Let's begin with a proline. It sits in a loop near the end of our target, the DUF5615 family PIN-like protein from Mobiluncus mulieris, and a tyrosine, an arginine and a tryptophan from our starting nanobody gather around its ring.

Here is the target: MPKARFFIDRCLESPSLIKGLREAGLDVVTMRDVFGDRGEQVTDLEWLRYCGQHNLIALTKDSRISRNQVEREAVIANKVRYVRTTAAGLRIDMIQDRILQHRKKLENLINQAGPTFHKIDGFGFTNETLKMLKKSQHPSNQ

And here is the nanobody: DVQLQASGGGSVQAGGSLRLSCVASQNIDDFLAMGWYRQVPGSQRERVALIFVIGGDIAGSVEGRFTISRDNAKNSIYLQMNNLKPEDSAVYYCRALFRKAYWGQGTQVTVSS

Predicted starting complex, target first:
């Protein structure tokens, strides 16, 4: 089985978080590792496309609803394995612990064809794939 | 704020064709994607076609009868609808994905049997 590799979005790109995840044995790459100094100029389509092309599992912090809509369509178009973490009000060490609590499920995502959508929150690790495909097909009147 | 103006709707007999247009108030090169959605009263809007600005990805059309295209010089996208059926009757909305989703006001398509 191929080893799962994770792409860390800039919203989670903290040196202490990246170090902690790597020390725990996760194979992670960051926005800076891939795109260097131009990472702040990289659009959601660009880095999600990179993830699809390189079989990287996208790991990101939950964002505003408007940004989620853009990311949803890009994930679908590029068949990305996508994981969002709800982290409002959490310190970095708490975010790390929450991610590592679900390590085995995260690594197992490599065995599923994209697109997939999963959420990590205080209630666990939830498969949102069908919900997100339905939202893409039938968007609200925002 | 992005404004989208859809046009080209109307009445047509089954088997006919229509071409919808959507003009954006700013340069569409900056958008992530644009697309067409439709809605009948009492139902949710549904995706008809989607076109990405980067990478050239094109979402599928309804049973191969509809084709989405773009013209960056005119800040416009189009939906060519062929072999129309009564079930295609709906309000058709243009949508742009930029920093958030923006919707046009829609254009009515009515197909009589």
């Amino acid at each position: 089985m191929p080893k799962a590799r994770f792409f860390i979005d800039r919203c989670l790109e903290s040196p202490s978080l990246i170090k902690g995840l790597r020390e725990a044995g996760l194979d992670v790459v960051t926005m800076r590792d891939v795109f260097g100094d131009r990472g702040e100029q990289v659009t959601d389509l660009e880095w999600l496309r990179y993830c699809g092309q390189h079989n990287l599992i996208a790991l990101t912090k939950d964002s505003r609803i408007s940004r989620n809509q853009v990311e949803r369509e890009a994930v679908i178009a590029n068949k990305v394995r996508y994981v969002r973490t709800t982290a409002a009000g959490l310190r970095i060490d708490m975010i790390q612990d929450r991610i590592l609590q679900h390590r085995k499920k995260l690594e197992n995502l490599i065995n599923q064809a994209g697109p997939t959508f999963h959420k990590i929150d205080g209630f666990g690790f939830t498969n949102e794939t069908l919900k997100m495909l339905k939202k893409s097909q039938h968007p609200s009147n925002q | 704020d992005v404004q989208l103006q859809a046009s080209g709707g109307g009445s047509v007999q089954a088997g006919g064709s229509l071409r919808l247009s959507c003009v954006a108030s700013q340069n569409i090169d900056d958008f992530l994607a644009m697309g067409w959605y439709r809605q009948v009263p009492g139902s949710q809007r549904e995706r008809v076609a989607l076109i990405f600005v980067i990478g050239g990805d094109i979402a599928g059309s309804v049973e191969g009868r509809f084709t989405i295209s773009r013209d960056n010089a005119k800040n416009s996208i189009y939906l060519q609808m062929n072999n129309l059926k009564p079930e295609d009757s709906a309000v058709y909305y243009c949508r742009a994905l930029f920093r958030k989703a923006y919707w046009g006001q829609g254009t009515q398509v009515t197909v009589s049997s």

Every structure and outcome here comes from computation, not experiment. Numbering runs sequentially along each chain, without an antibody scheme.

That proline is Pro139, and its nanobody partners are Tyr37, Arg95 and Trp103. Nearby, the framework's Arg47 hydrogen-bonds to target Ser136 and Gln137, while the binding loops, or CDRs, meet the target's helices. Each step makes substitutions in the best nanobody so far, which we call the parent.

## Step 1: Across the CDRs

We try serine in place of Ala33, glycine in place of Phe52, tyrosine in place of Gly55 and glutamate in place of Ala101. As far as predicted binding goes, the set is very detrimental.

Glycine removes the CDR2 ring that rests on target Ala77, and glutamate puts a charge beside target Gln69. Either might hurt, but the variant has no reliable bound structure to inspect. We keep the parent.

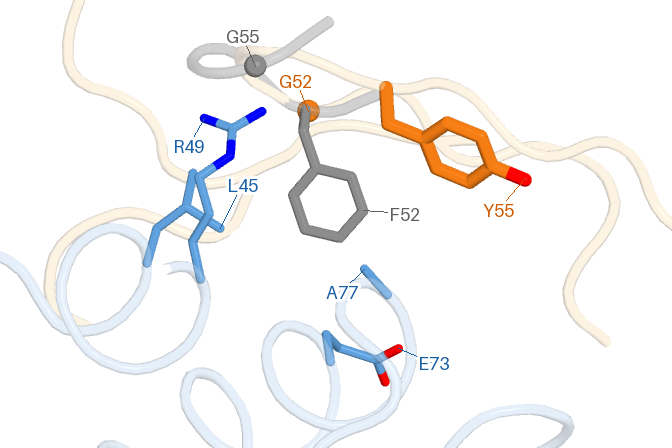
Tyrosine in place of Gly55 and glycine in place of Phe52, overlaid on the parent's pose, with old side chains gray, new ones orange, and target Leu45, Arg49, Glu73 and Ala77 blue. Dashes in these pictures mark polar contacts in a single prediction; the text goes by what most predictions agree on, which may be fewer bonds.

## Step 2: Position 99

Lysine in place of Arg99, in CDR3: a probable impairment of predicted binding.

The arginine only grazes target Val70, and lysine keeps its charge, yet the variant cannot be placed confidently. The contacts don't explain this, and arginine stays.

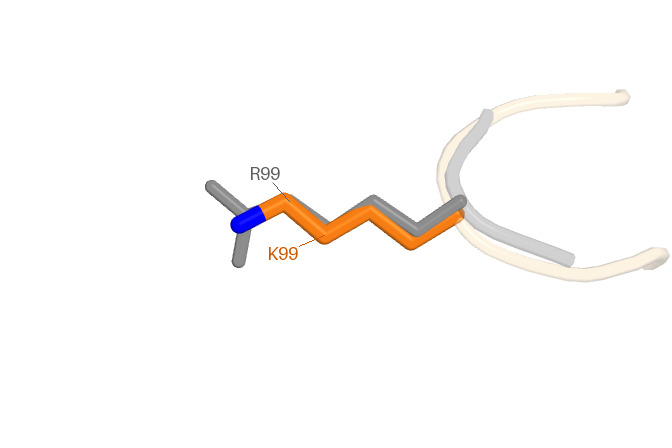
Lysine in place of Arg99, overlaid on the parent's pose, with no target residue close enough to draw.

## Step 3: Along CDR3

Now take tyrosine in place of both Arg95 and Leu97, leucine in place of Phe98 and serine in place of Arg99. Versus the parent, this variant is predicted to be much the weaker binder.

Arg95 hydrogen-bonds to target Gln69, and Leu97 lies against target Glu73. Rigid rings may be unable to reproduce those fits, though no dependable pose emerges to tell us.

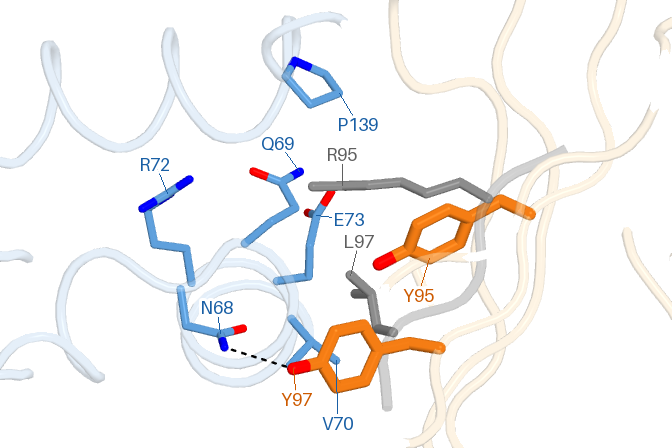
Tyrosine in place of Arg95 and Leu97, near target Gln69, Glu73 and Pro139.

## Step 4: CDR2 and position 101

Tyrosine in place of Phe52, asparagine in place of Ile54, proline in place of Gly56 and glutamate in place of Ala101 leave the nanobody a far weaker binder in the prediction.

Ile54 and Ala101 only brush target Arg49 and Gln69, and the new contacts are uncertain. Proline could distort CDR2, but we cannot blame any one substitution.

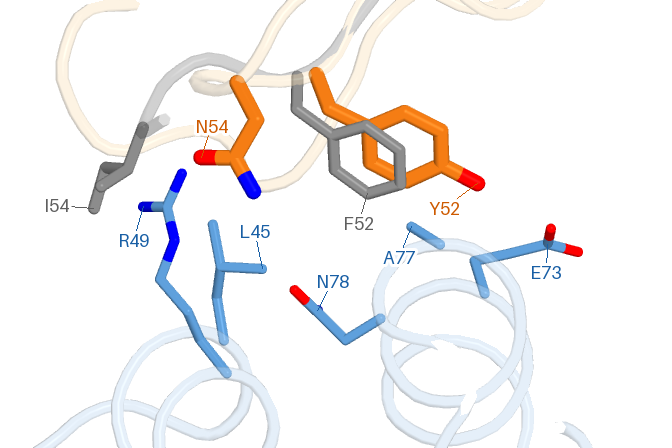
Tyrosine in place of Phe52 and asparagine in place of Ile54, overlaid on the parent's pose near target Arg49, Glu73 and Ala77.

## Step 5: Positions 32, 56, 95 and 97

Next come aspartate in place of Leu32, isoleucine in place of Gly56, tyrosine in place of Arg95 and glutamine in place of Leu97. For modelled binding, they are strongly detrimental.

Leu32, in CDR1, makes a greasy contact with target Leu45, which a charged aspartate would probably suit poorly. The arginine that bonds to target Gln69 goes too, and no convincing complex results.

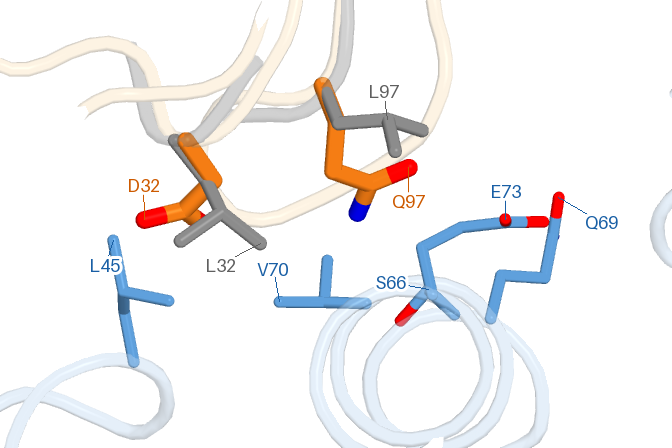
Aspartate in place of Leu32 and glutamine in place of Leu97, overlaid on the parent's pose near target Leu45, Val70 and Glu73.

## Step 6: Position 56

Tryptophan in place of Gly56: a large predicted impairment.

This CDR2 glycine has no lasting target contact, yet with tryptophan the pose becomes uncertain. Perhaps the loop needs glycine's small size or backbone freedom, which would also fit the sets containing proline and isoleucine here. Our parent is still the starting design.

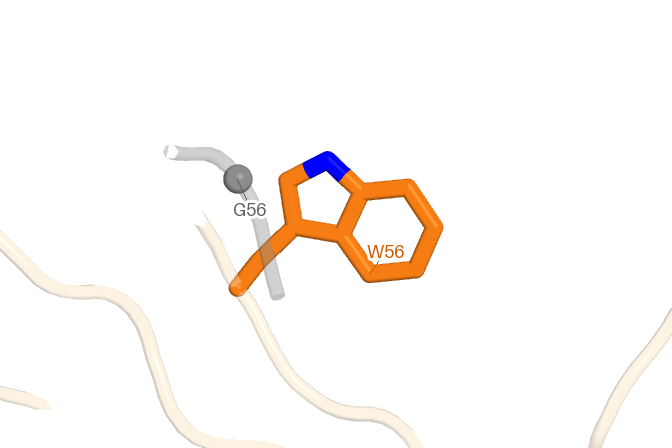
Tryptophan in place of Gly56, with no target residue near enough to show.

## Step 7: Position 52

Versus the parent, the variant with just tyrosine in place of Phe52 is expected to be the stronger binder.

The ring still rests on target Ala77, and elsewhere the nanobody's Trp103 gains contact with target Asn141. Tyrosine keeps the aromatic surface while adding a hydroxyl that may suit the polar surroundings. Its companions in step 4 masked this benefit. We carry Tyr52 forward.

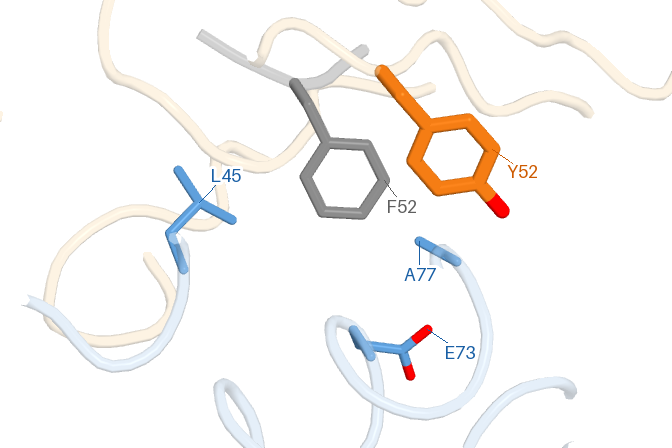
Tyrosine in place of Phe52, beside target Leu45, Glu73 and Ala77.

## Step 8: Positions 31, 54, 98 and 100

Isoleucine in place of Phe31, tyrosine in place of Ile54, leucine in place of Phe98 and arginine in place of Lys100 leave us a much weaker predicted binder.

In this parent, Ile54 leans on target Arg49, while the other three touch lightly at most. Without a trustworthy pose, the cause stays open, and we drop the set.

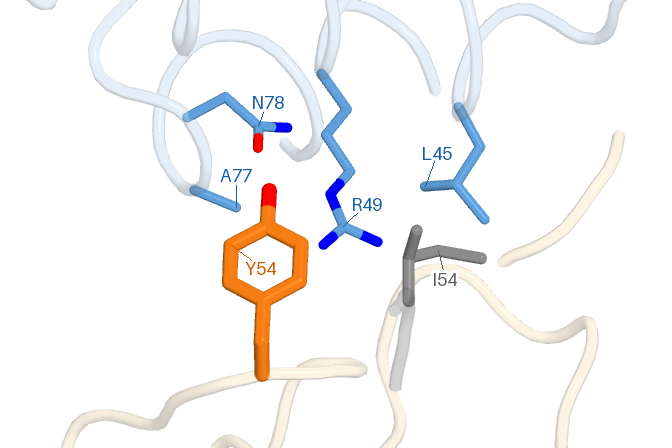
Tyrosine in place of Ile54, overlaid on the parent's pose near target Leu45, Arg49 and Ala77.

## Step 9: Positions 32, 52, 54 and 100

Consider valine in place of both Leu32 and Tyr52, alanine in place of Ile54 and arginine in place of Lys100. As far as computed binding goes, this is highly detrimental.

The parent's Leu32 nestles against target Leu45, Glu73 and Ala74, while Tyr52 and Ile54 cover target Ala77 and Arg49. Shortening all three plausibly leaves gaps, although the variant's placement is unresolved.

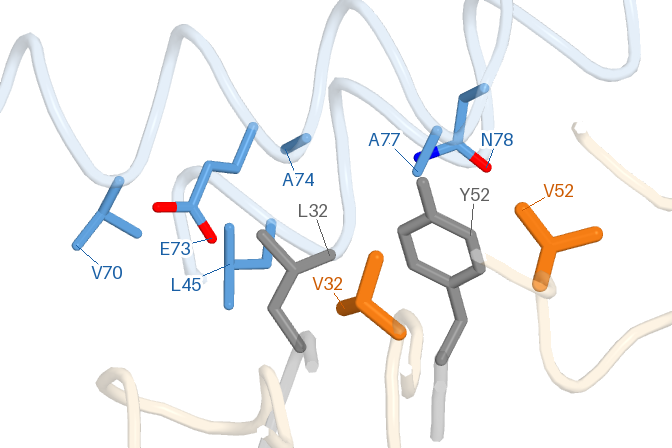
Valine in place of Leu32 and Tyr52, near target Leu45, Glu73, Ala74 and Ala77.

## Step 10: Position 101

Leucine in place of Ala101: probably a severe impairment of modelled binding.

This CDR3 alanine now sits against target Gln69. Leucine reaches farther and may crowd the spot, but its pose is too uncertain to confirm that. Alanine stays.

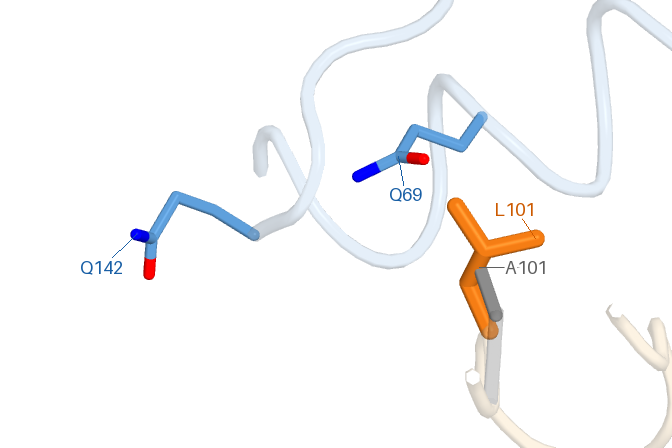
Leucine in place of Ala101, overlaid on the parent's pose beside target Gln69 and Gln142.

## Step 11: Position 99 again

Versus the parent, the variant with leucine in place of Arg99 is predicted to bind about equally well.

Both side chains just skim target Val70. Positive charge therefore seems dispensable here, which leaves the lysine result unexplained. The parent stands.

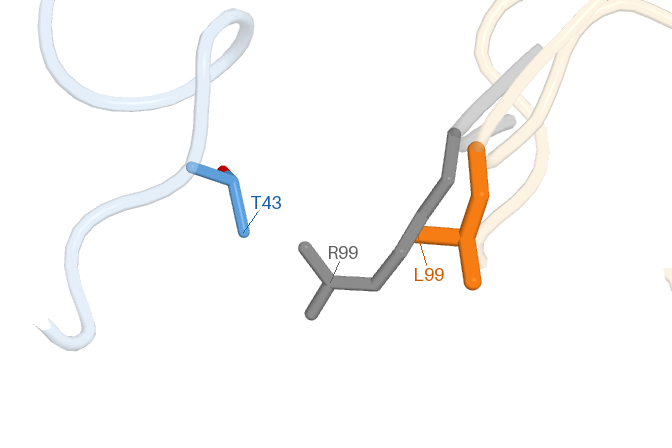
Leucine in place of Arg99, near target Thr43.

## Step 12: Position 57

Phenylalanine in place of Asp57 leaves the nanobody a weaker binder, as modelled.

Neither residue holds steady contact with the target from this CDR2 position, but the framework's Arg47 loses hydrogen bonds to target Gln137. The cost may thus be indirect, and we keep aspartate.

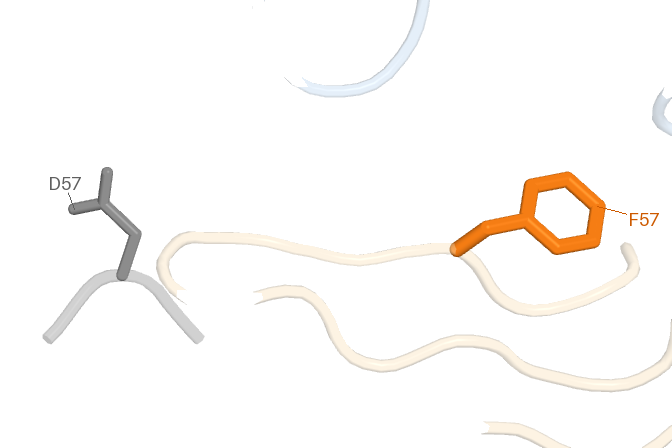
Phenylalanine in place of Asp57, with the parent overlaid on the new pose and no target residue close enough to draw.

## Step 13: Position 55

For predicted binding, threonine in place of Gly55 is beneficial.

Neither residue steadily touches the target. Elsewhere, the nanobody's Arg95 is no longer close to target Arg72, which may ease repulsion between positive charges. Threonine might also steady CDR2, though that is conjecture. Thr55 joins Tyr52 in the parent.

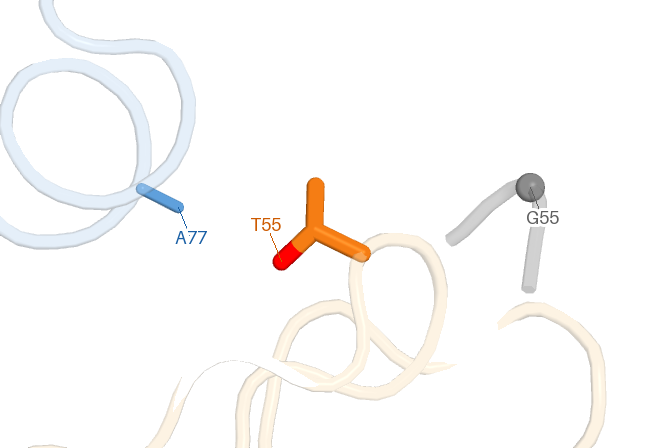
Threonine in place of Gly55, with the parent overlaid on the new pose near target Ala77.

## Step 14: Position 52 and CDR3

Serine in place of both Tyr52 and Arg95, tryptophan in place of Phe98 and isoleucine in place of Arg99: a major computed impairment.

By now Tyr52 hydrogen-bonds to target Glu73 as well as covering Ala77, and Arg95 engages target Gln69 and Pro139. Serine is probably too short for either job, but the substitutions come together and yield no credible pose.

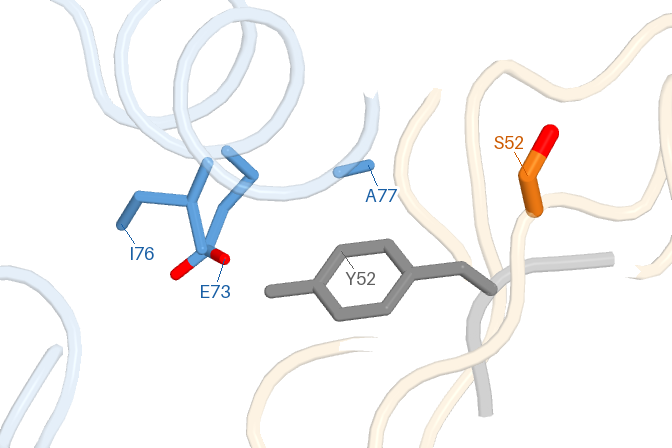
Serine in place of Tyr52, near target Glu73, Ile76 and Ala77.

## Step 15: CDR2 and CDR3

Here we have isoleucine in place of Val53, tryptophan in place of Ile54, isoleucine in place of Leu97 and valine in place of Ala101. Versus the parent, this is predicted to be the stronger binder.

Trp54 keeps the contact with target Arg49, and a broad aromatic ring is a natural partner for arginine. Ile97 holds target Glu73 and adds Val70, Val101 stays on target Gln69, and Ile53 makes no steady contact.

Fuller packing may outweigh two apparent costs: Arg95 is again near target Arg72, and Trp103 loses a hydrogen bond to the backbone of target Asn141. We carry all four forward, crediting none alone.

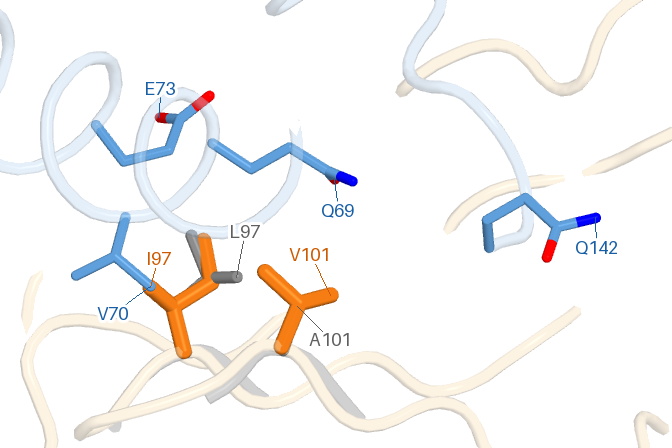
Valine in place of Ala101 and isoleucine in place of Leu97, with target Gln69, Val70, Glu73 and Gln142.

## Step 16: Position 101 again

Leucine in place of Val101 leaves us a weaker predicted binder.

Leucine touches target Val70 as well as Gln69, but the nanobody's Ile97 loses its own contact with Val70. Trp103 regains its hydrogen bond and the two arginines separate, yet that doesn't compensate. As in step 10, leucine may simply be too long, so valine stays.

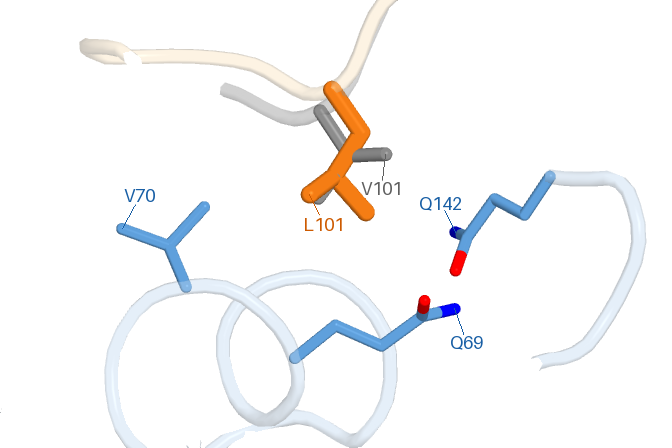
Leucine in place of Val101, beside target Gln69, Val70 and Gln142.

## What the target wants

The best design overall comes from step 15: DVQLQASGGGSVQAGGSLRLSCVASQNIDDFLAMGWYRQVPGSQRERVALIYIWTGDIAGSVEGRFTISRDNAKNSIYLQMNNLKPEDSAVYYCRAIFRKVYWGQGTQVTVSS

It carries Tyr52, Ile53, Trp54, Thr55, Ile97 and Val101. Its modelled interface is confident, and it is predicted to bind far better than the start.

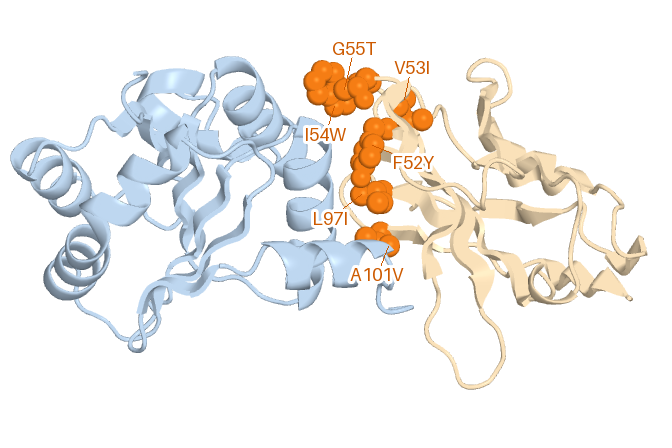
The whole final complex, with the target pale blue, the nanobody pale orange and the side chains that differ from the start as orange spheres.

Around target Pro139, the favored designs keep the nanobody's Tyr37, Arg95 and Trp103. Arg95 also bonds to target Gln69, and Arg47 to target Ser136 and Gln137, while Gln44 and Arg45 rest on target His138 and Asn141. These framework residues go untested by substitution.

Against the helices, the predictions favor hydrophobic and aromatic side chains: leucine at 32 for target Leu45, and tyrosine at 52 for target Ala77 and Glu73. As a group, they favor isoleucine at 53, tryptophan at 54 against target Arg49, and compact, branched residues at 97 and 101 along target Gln69, Val70 and Glu73. They also prefer threonine at 55, glycine at 56 and aspartate at 57, which ends up in a salt bridge with target Lys79.

They disfavor leucine at 101, lysine at 99, bulky rings at 56 or 57, and combinations that shrink the residues at 32 and 52 or replace Arg95. In short, the predictions favor keeping the polar anchors and refining the packing around them.